Redesigning a nanobody against a DUF2188 domain-containing protein from Amycolatopsis

The target is a DUF2188 domain-containing protein from Amycolatopsis, and the sequence used may be one domain of it. The binder is a nanobody (VHH) of 126 residues. Both chains are numbered sequentially from their first residue, so binder numbers do not follow an antibody scheme.

Target sequence: MAEGDVHTYYEDGLWKNRVEGGRRASNTSPRRVDAVLAGRQIARKRRVGHFVHTPEGEVETERDFRPRRTER

Starting binder sequence: DVQLVESGGGLVQAGGSLRVSCAASGRTLRIHIVGWFRQAPGKEREFVAAIRVLFGDTYYADSVKGRFTISRDSAKNTVYLQMNSLKPEDTAVYYCAALNSILKKGLYNPDNYNYWGQGTQVTVSS

A model of the two together, with the target as the first chain:
Amino acid sequence: MAEGDVHTYYEDGLWKNRVEGGRRASNTSPRRVDAVLAGRQIARKRRVGHFVHTPEGEVETERDFRPRRTER
Amino acid sequence: DVQLVESGGGLVQAGGSLRVSCAASGRTLRIHIVGWFRQAPGKEREFVAAIRVLFGDTYYADSVKGRFTISRDSAKNTVYLQMNSLKPEDTAVYYCAALNSILKKGLYNPDNYNYWGQGTQVTVSS
Repeated sequence: MAEGDVHTYYEDGLWKNRVEGGRRASNTSPRRVDAVLAGRQIARKRRVGHFVHTPEGEVETERDFRPRRTER
Repeated sequence: DVQLVESGGGLVQAGGSLRVSCAASGRTLRIHIVGWFRQAPGKEREFVAAIRVLFGDTYYADSVKGRFTISRDSAKNTVYLQMNSLKPEDTAVYYCAALNSILKKGLYNPDNYNYWGQGTQVTVSS
């Protein structure tokens, strides 16, 4: 996990997306599938990682949209 | 696994300040919440403060709010508890704990924490 990575998690009755180092949720949805898709789009656009958490809060899946090191 | 090591405890006069530290090592990628708990002789372990390490959100027991500050240094995998305006009632063993869940609802209950340090004694004399 690194600064800027996006986390999709369930809290207070809503699925939330939040960026590491950010102060508040970027968006929320009552449905997991919508929040996961929104979080994936944010991570892809920002070229960072995307972590999806179980309803219990532990990491379930991750995707990495960071460019390879050779692209620096 | 994760290891947590507290340091910085000691004896201090009432009204004084002390900073305790919690250094994490091992497989720390799953650590989402670091909390401080304390236990005075003859009492149950009680919540003091916690930080959601990825986001920086902080949470405090009412008894310490305004006097204690929890913070982190992610470069050092270290969480600090700055304790100001100390009172004799703050005397306890202070424990650092880590929680794998990102969810705030479980952070107040010591039974939910996955990893614990050994504790550091803080004694506040009158």

Nothing here was tested at the bench: the structures, and every effect on binding, are a model's predictions.

The site combined a greasy, partly aromatic surface with a rim of charge. Target strands supplied His7, Tyr9, Glu11, Arg18, Glu20 and His53, while loops supplied Met1, Asp12, Gly21 and the stretch from Glu56 to Val59. In the starting model, binder Phe55 (CDR2) packed against target His7, Tyr9, Arg18 and Glu20, and binder Ile102 (CDR3) lay against His7, Tyr9, His53 and Gly57. Around them, binder Arg52 and Asp57 (CDR2) formed salt bridges with target Glu11 and Arg18, and binder Lys104 (CDR3) formed one with Asp12. Binder Leu54 and Ile102 also made backbone-to-backbone hydrogen bonds with target Gly21 and Gly57.

1. The first mutant combined F55D in CDR2 with L103G in CDR3. Its predicted affinity was far lower, and the parent sequence was kept. Binder Phe55 had packed on target His7, Tyr9, Arg18 and Glu20, and Leu103 on Glu56 and Gly57. The model found no reliable placement for the mutant, so its new contacts are unknown. A likely reason is that both substitutions removed greasy bulk, though their effects cannot be separated.

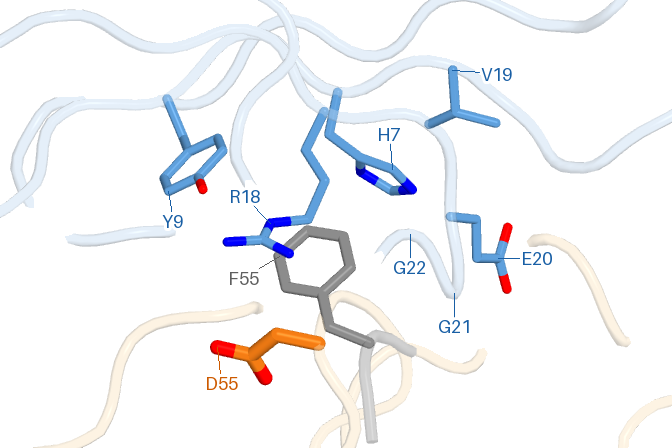
Close-up of F55D near target His7, Tyr9, Arg18 and Glu20, with the old side chain in gray, the new one in orange and target residues in blue. Only one of the repeated predictions is pictured each time, with dashes for its possible hydrogen bonds; the text counts only contacts that most of the models share.

2. The next mutant carried R52N and F55Y, both in CDR2. By the model, it was much less likely to bind, so neither substitution was carried forward. Binder Arg52 had paired with target Glu11 while sitting near the like-charged Arg18; Phe55 had filled the surface around His7 and Tyr9. The binding position became uncertain. Asparagine cannot supply the positive charge that faced Glu11, which may have contributed, but the pair does not show how much F55Y mattered.

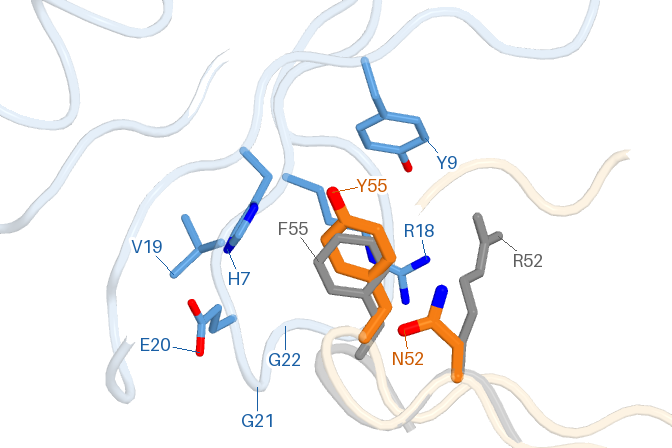
Close-up of F55Y and R52N, laid onto the earlier design's pose, near target His7, Tyr9, Arg18 and Glu20.

3. F55I was then paired with S101G in CDR3. This mutant came out far behind in the prediction, leaving the parent sequence unchanged. The aromatic ring of binder Phe55 was replaced by a smaller aliphatic chain, while Gly101 had no side chain to replace the serine's hydrogen bond to the backbone of target Glu56. No dependable pose emerged. Loss of that polar side chain is one plausible contributor, not an isolated cause.

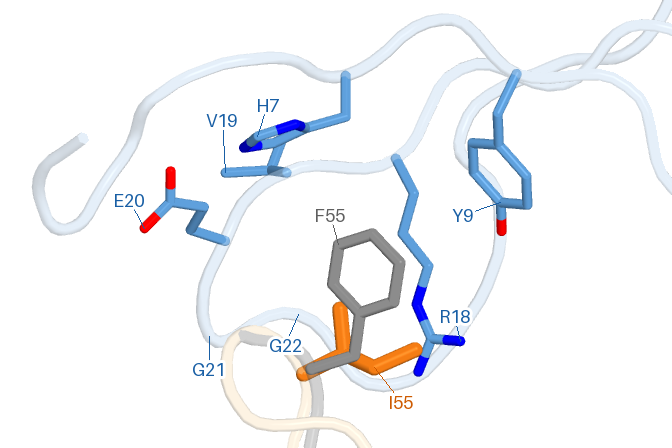
Close-up of F55I, laid onto the earlier design's pose, near target His7, Tyr9, Arg18 and Glu20.

4. F55Y returned, this time beside I102T in CDR3. The combination was predicted to be strongly deleterious, and the parent sequence stood. Binder Ile102 had packed on target His7, Tyr9, His53 and Gly57, besides its backbone hydrogen bond with Gly57. Both new side chains carried a hydroxyl into largely greasy surroundings, which may have been costly. The model gave no trustworthy arrangement to test that idea.

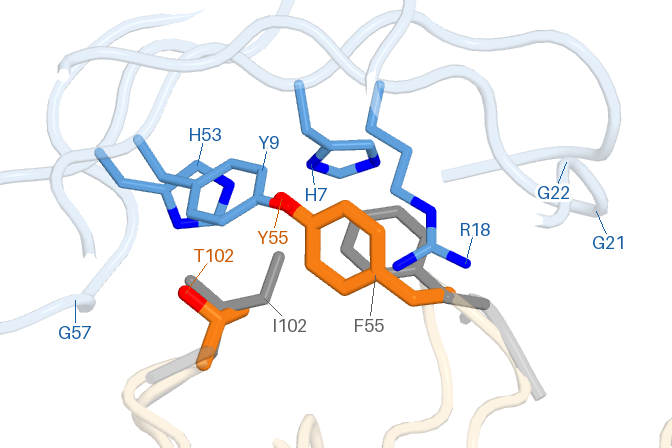
Close-up of I102T and F55Y, laid onto the earlier design's pose, near target His7, Tyr9, His53 and Gly57.

5. This mutant joined H32V in CDR1 to I102S in CDR3. Predicted affinity fell sharply, and the parent sequence was retained. Binder His32 had packed on target Met1 and His53, next to the surface covered by Ile102. Serine is smaller and more polar than isoleucine, so weaker packing there is a reasonable inference. Valine's own effect remained hidden, because the mutant's pose was unreliable and both positions had changed.

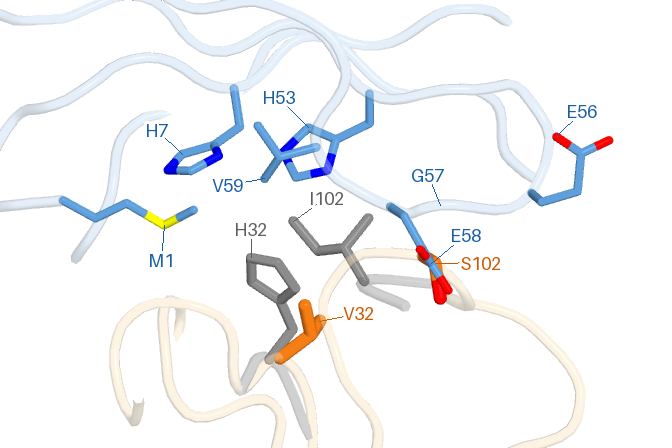
Close-up of I102S and H32V, laid onto the earlier design's pose, near target Met1, His7, His53 and Gly57.

6. D57N in CDR2 was combined with S101V in CDR3. The mutant was much less likely to bind, by the model, and was not adopted. Binder Asp57 had formed a salt bridge with target Arg18, and the side chain of Ser101 had hydrogen-bonded to the backbone of Glu56. Asparagine has no negative charge and valine no hydrogen-bonding group, so lost polar pairing may explain the fall. The uncertain placement left the shares unresolved.

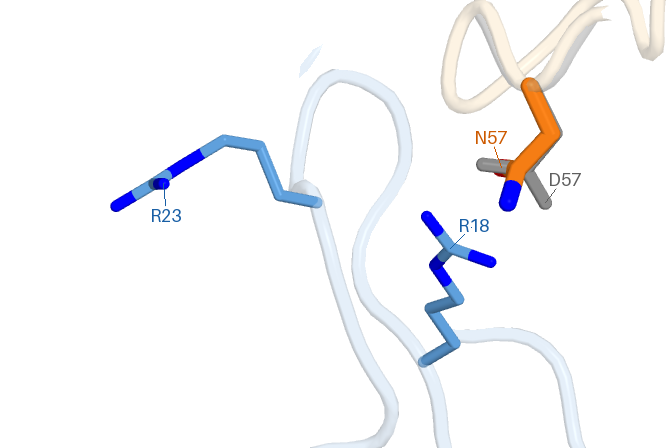
Close-up of D57N, laid onto the earlier design's pose, near target Arg18 and Arg23.

7. Two CDR3 substitutions, N100K and I102R, were made together. They were predicted to be severely deleterious, so the parent sequence did not change. Binder Asn100 had packed on target Glu58, where a lysine could in principle suit the acid. Arg102, however, put a charge where isoleucine had packed on Tyr9 and His53, which may have outweighed any benefit. With no firm pose, that remains an inference.

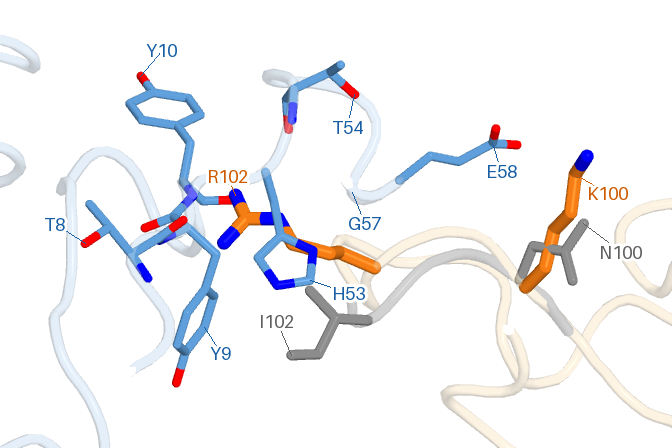
Close-up of I102R and N100K, laid onto the earlier design's pose, near target Tyr9, His53, Gly57 and Glu58.

8. R52S and F55Q changed two CDR2 positions at once. The mutant fell far behind in the prediction, and the parent sequence was kept. Serine could not replace binder Arg52's salt bridge with target Glu11, and glutamine exchanged Phe55's aromatic ring for a polar chain. Either loss could have hurt. The model offered no settled interface from which to apportion the effect.

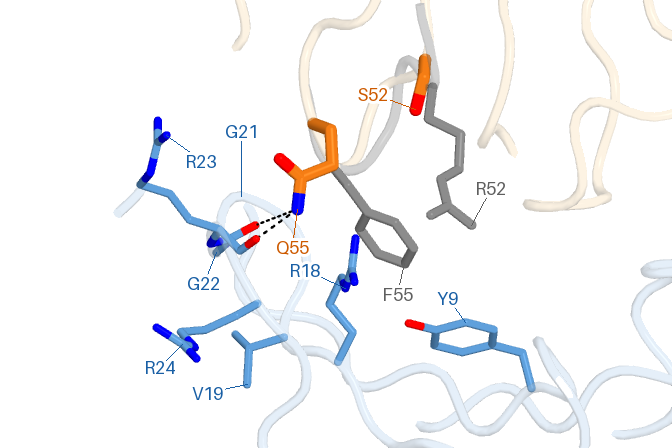
Close-up of F55Q and R52S near target Tyr9, Arg18, Val19 and Gly21.

9. L54I was a single substitution in CDR2. Predicted affinity was higher, and Ile54 entered the parent sequence. Binder Leu54 had packed on target Glu20; Ile54 did so too and also reached His7. The backbone hydrogen bond with Gly21 remained. The branched side chain probably suited this spot because it added greasy contact without disturbing that bond.

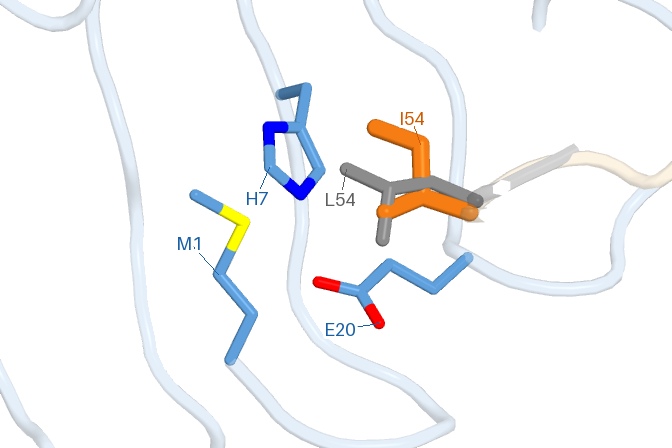
Close-up of L54I near target Met1, His7 and Glu20.

10. H32F in CDR1 came together with L103S in CDR3. The mutant was more likely to bind, by the model, and both substitutions were carried forward. Binder Phe32 kept the contacts with target Met1 and His53 and added Val59. Ser103 only grazed Glu56 and Gly57, whereas Leu103 had packed on both and on Glu11; Lys104 also lost its backbone hydrogen bond to Glu11. The larger greasy surface of Phe32 may have compensated, but the pair does not prove it.

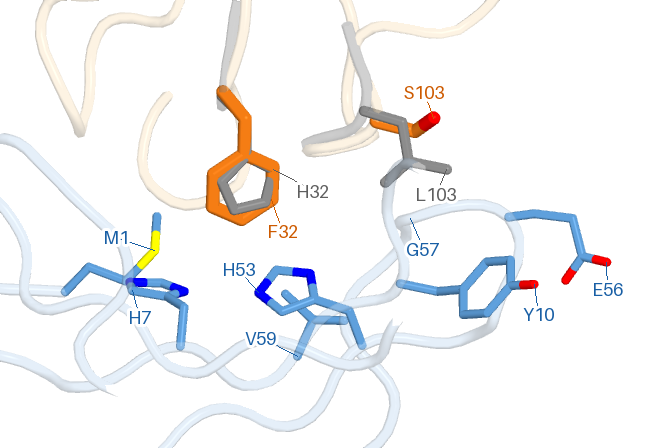
Close-up of H32F and L103S near target Met1, His53, Glu56, Gly57 and Val59.

11. R52K in CDR2 was paired with N100R in CDR3. This pair was predicted to be beneficial, and both residues joined the parent sequence. Binder Lys52 preserved the salt bridge with target Glu11, without the close approach to Arg18 seen for Arg52. Arg100 formed a salt bridge with Glu58, where Asn100 had made only slight contact. Better charge matching is the likely reason, although Ile102 lost its packing on His7 and the two substitutions were not separated.

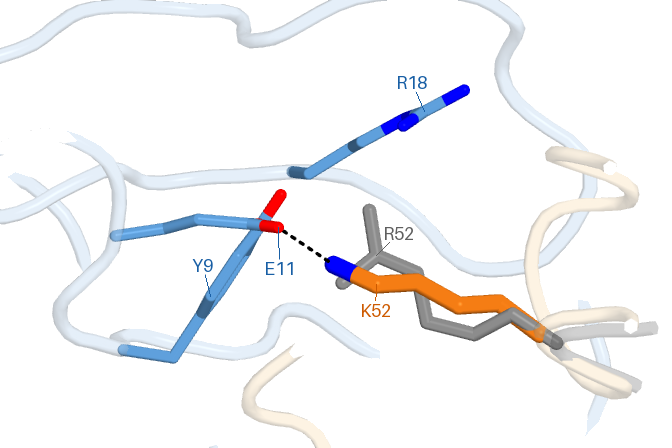
Close-up of R52K near target Tyr9, Glu11 and Arg18.

12. R30S in CDR1 was joined by K52R in CDR2. The result was a far lower predicted affinity, so Arg30 and Lys52 stayed. Binder Arg30 had packed on target Val59 and paired with Glu62; Ser30 instead contacted Glu20, with a hydrogen bond. Arg52 still paired with Glu11, yet the whole pose shifted and Phe32 lost Met1, His53 and Val59. Losing that greasy contact probably hurt, but which substitution caused the shift is unknown.

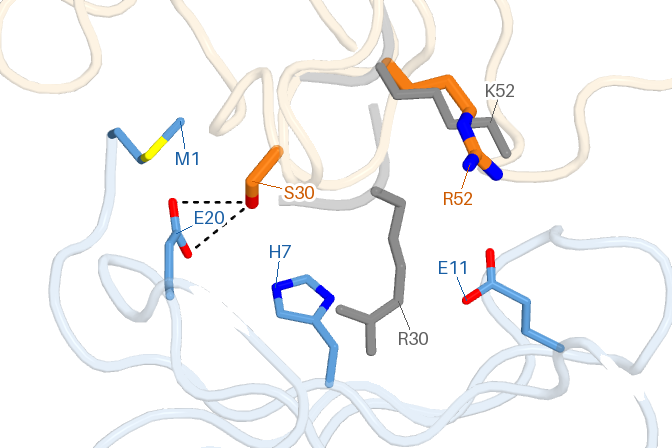
Close-up of R30S and K52R, with the old binder laid onto the new pose, near target Met1, His7, Glu11 and Glu20.

13. D57N was now made alone. It came out behind in the prediction, by a plain but not extreme margin, and Asp57 was retained. Binder Asp57's salt bridge with target Arg18 became a hydrogen bond from Asn57 to the same residue. Leu29 gained packing on Met1, which evidently did not compensate in the model. The simplest inference is that Arg18 favored a full negative charge over a neutral partner.

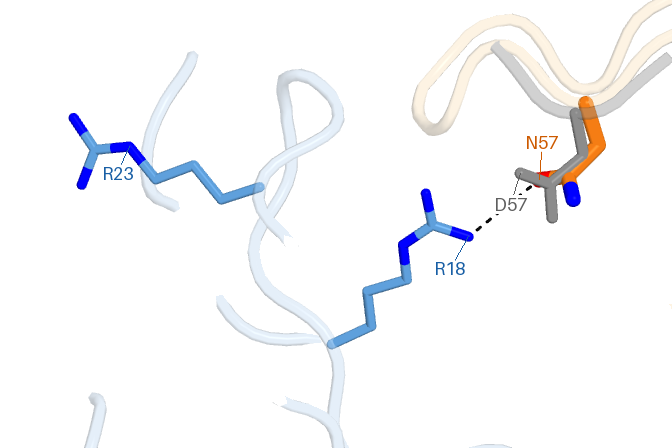
Close-up of D57N near target Arg18 and Arg23.

14. K52L, also tested alone, changed a charged CDR2 side chain to a greasy one. The mutant was less likely to bind, by the model, and Lys52 was kept. Binder Lys52 had paired with target Glu11; Leu52 found no lasting partner. Lys104 picked up a salt bridge with Glu11, and Ile102 regained His7, but the prediction still fell. Leucine's lack of charge beside an acid probably contributed.

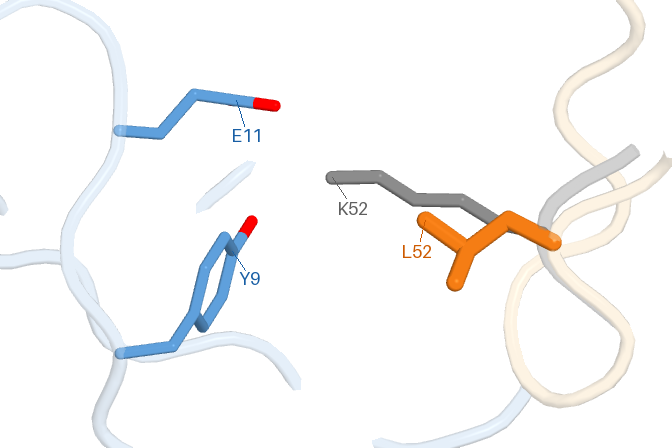
Close-up of K52L near target Tyr9 and Glu11.

15. D57Y placed a large aromatic residue in CDR2. It was predicted to be highly deleterious, and the parent sequence kept Asp57. Binder Tyr57 packed on target Arg18, hydrogen-bonded to it, and made another hydrogen bond to the backbone of Arg23. Lost negative charge may be part of the explanation, but these apparently richer contacts do not account for so large a fall.

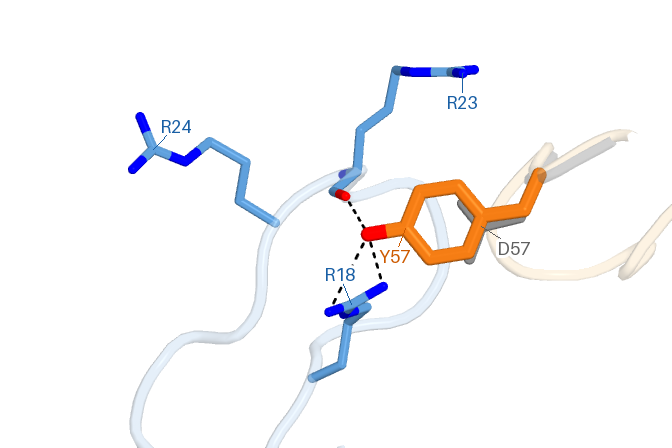
Close-up of D57Y near target Arg18, Arg23 and Arg24.

16. F32Q altered CDR1 alone. Predicted affinity dropped heavily, so Phe32 remained. In the parent sequence, binder Phe32 packed on target Met1, His7, His53 and Val59. Gln32 had only slight contact with Met1, His53, Gly57 and Val59. A polar, non-aromatic chain was probably a poor replacement on this largely greasy surface.

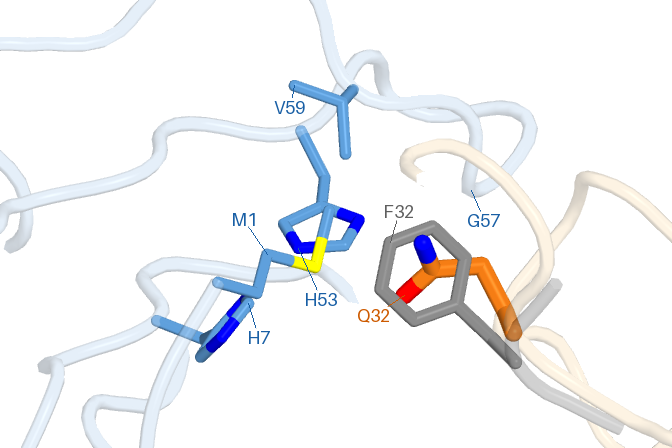
Close-up of F32Q near target Met1, His7, His53 and Val59.

17. S103I restored a greasy residue to CDR3. The substitution was predicted to be neutral, and Ser103 was kept. Binder Ser103 had lightly touched target Glu56 and Gly57; Ile103 packed on both, as well as on Tyr9 and Glu11, and Ile102 regained His7. The added packing might have been expected to help, and the contacts do not explain why it did not.

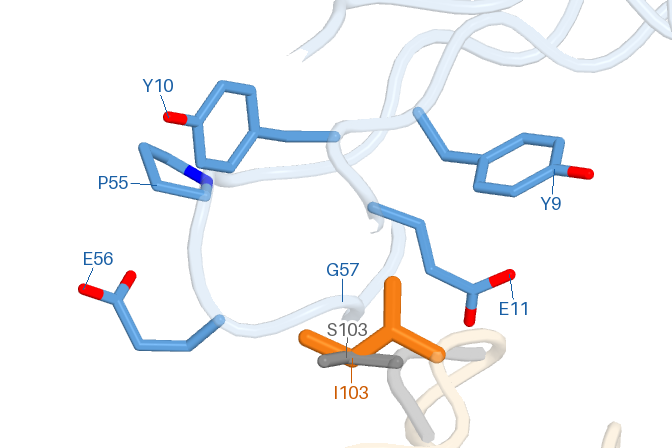
Close-up of S103I near target Tyr9, Glu11, Glu56 and Gly57.

18. F32H in CDR1 was combined with S101N in CDR3. The mutant was far less likely to bind, by the model, and neither substitution was adopted. Binder His32 packed only on target His53, giving up Phe32's contacts with Met1, His7 and Val59. Asn101 retained both the hydrogen bond to the backbone of Glu56 and the packing on Gly57. Reduced greasy contact at position 32 is therefore the more visible loss, though S101N cannot be cleared.

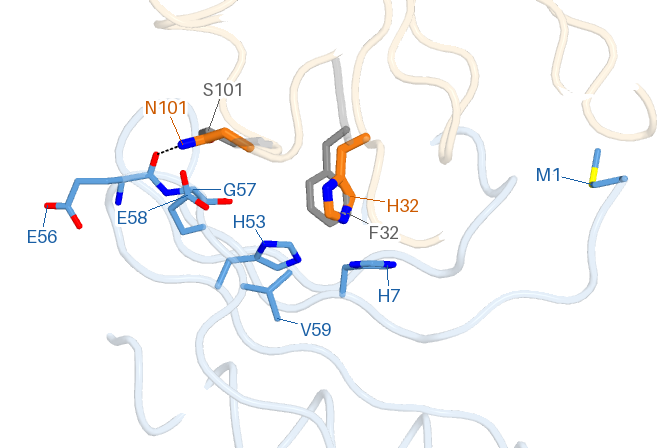
Close-up of F32H and S101N near target Met1, His7, His53, Glu56 and Val59.

19. I102L exchanged one greasy CDR3 residue for another of equal size. Predicted affinity was essentially unchanged, and Ile102 stayed. Binder Leu102 kept packing on target Tyr9 and His53 and kept the backbone hydrogen bond with Gly57, losing only its packing on Gly57. The similar size and greasiness of the two residues plausibly explain the neutral result.

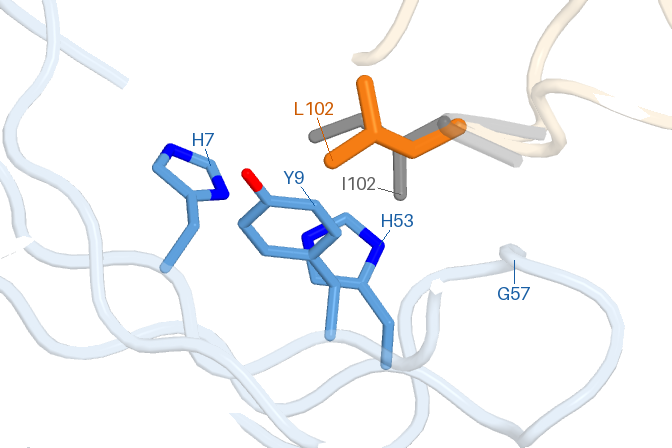
Close-up of I102L near target His7, Tyr9, His53 and Gly57.

The best design overall was the mutant from paragraph 11, which carried H32F, R52K, L54I, N100R and L103S relative to the start. Its predicted affinity was far higher than that of the starting sequence, and the model placed its interface with confidence.

Final binder sequence: DVQLVESGGGLVQAGGSLRVSCAASGRTLRIFIVGWFRQAPGKEREFVAAIKVIFGDTYYADSVKGRFTISRDSAKNTVYLQMNSLKPEDTAVYYCAALRSISKKGLYNPDNYNYWGQGTQVTVSS

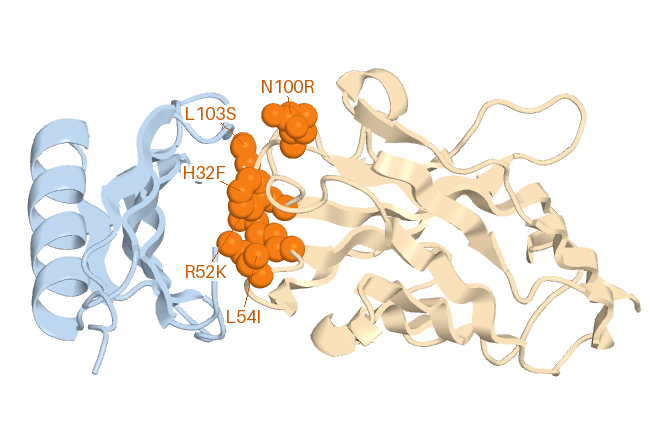
The whole final complex, with the target in pale blue, the binder in pale orange, and the side chains that differ from the start as orange spheres.

What this target wants from a binder, as far as the predictions go, is a greasy center held by matched charges. At binder position 32, they favored phenylalanine against target Met1, His7, His53 and Val59; glutamine alone was strongly unfavorable, while the evidence on histidine and valine came from pairs. At 54, isoleucine beat leucine. At 102, isoleucine and leucine served equally well, and polar or charged replacements appeared only in failing pairs. Phe55 is best left alone: every mutant that changed it did badly, even with tyrosine, but always alongside another substitution.

For charge, the predictions favored an acid at 57 facing target Arg18, since neither asparagine nor tyrosine matched aspartate. They favored a positive residue at 52 facing Glu11; leucine alone was worse, and lysine's advantage over arginine remains unseparated from other changes. Arginine at 100 facing Glu58 is promising on the same terms. Arg30, beside Val59 and Glu62, merits caution because its only replacement came in a pair that shifted the pose.

Ser101 is also worth keeping for its hydrogen bond to the backbone of Glu56, though its replacements were never tested alone. Position 103 looked more forgiving, with serine and isoleucine predicted to be equivalent. The main things to avoid are polar side chains on the greasy center and the loss of a charge that already has its partner. Added contacts alone are a poor guide: D57Y and S103I both gained some without any predicted benefit.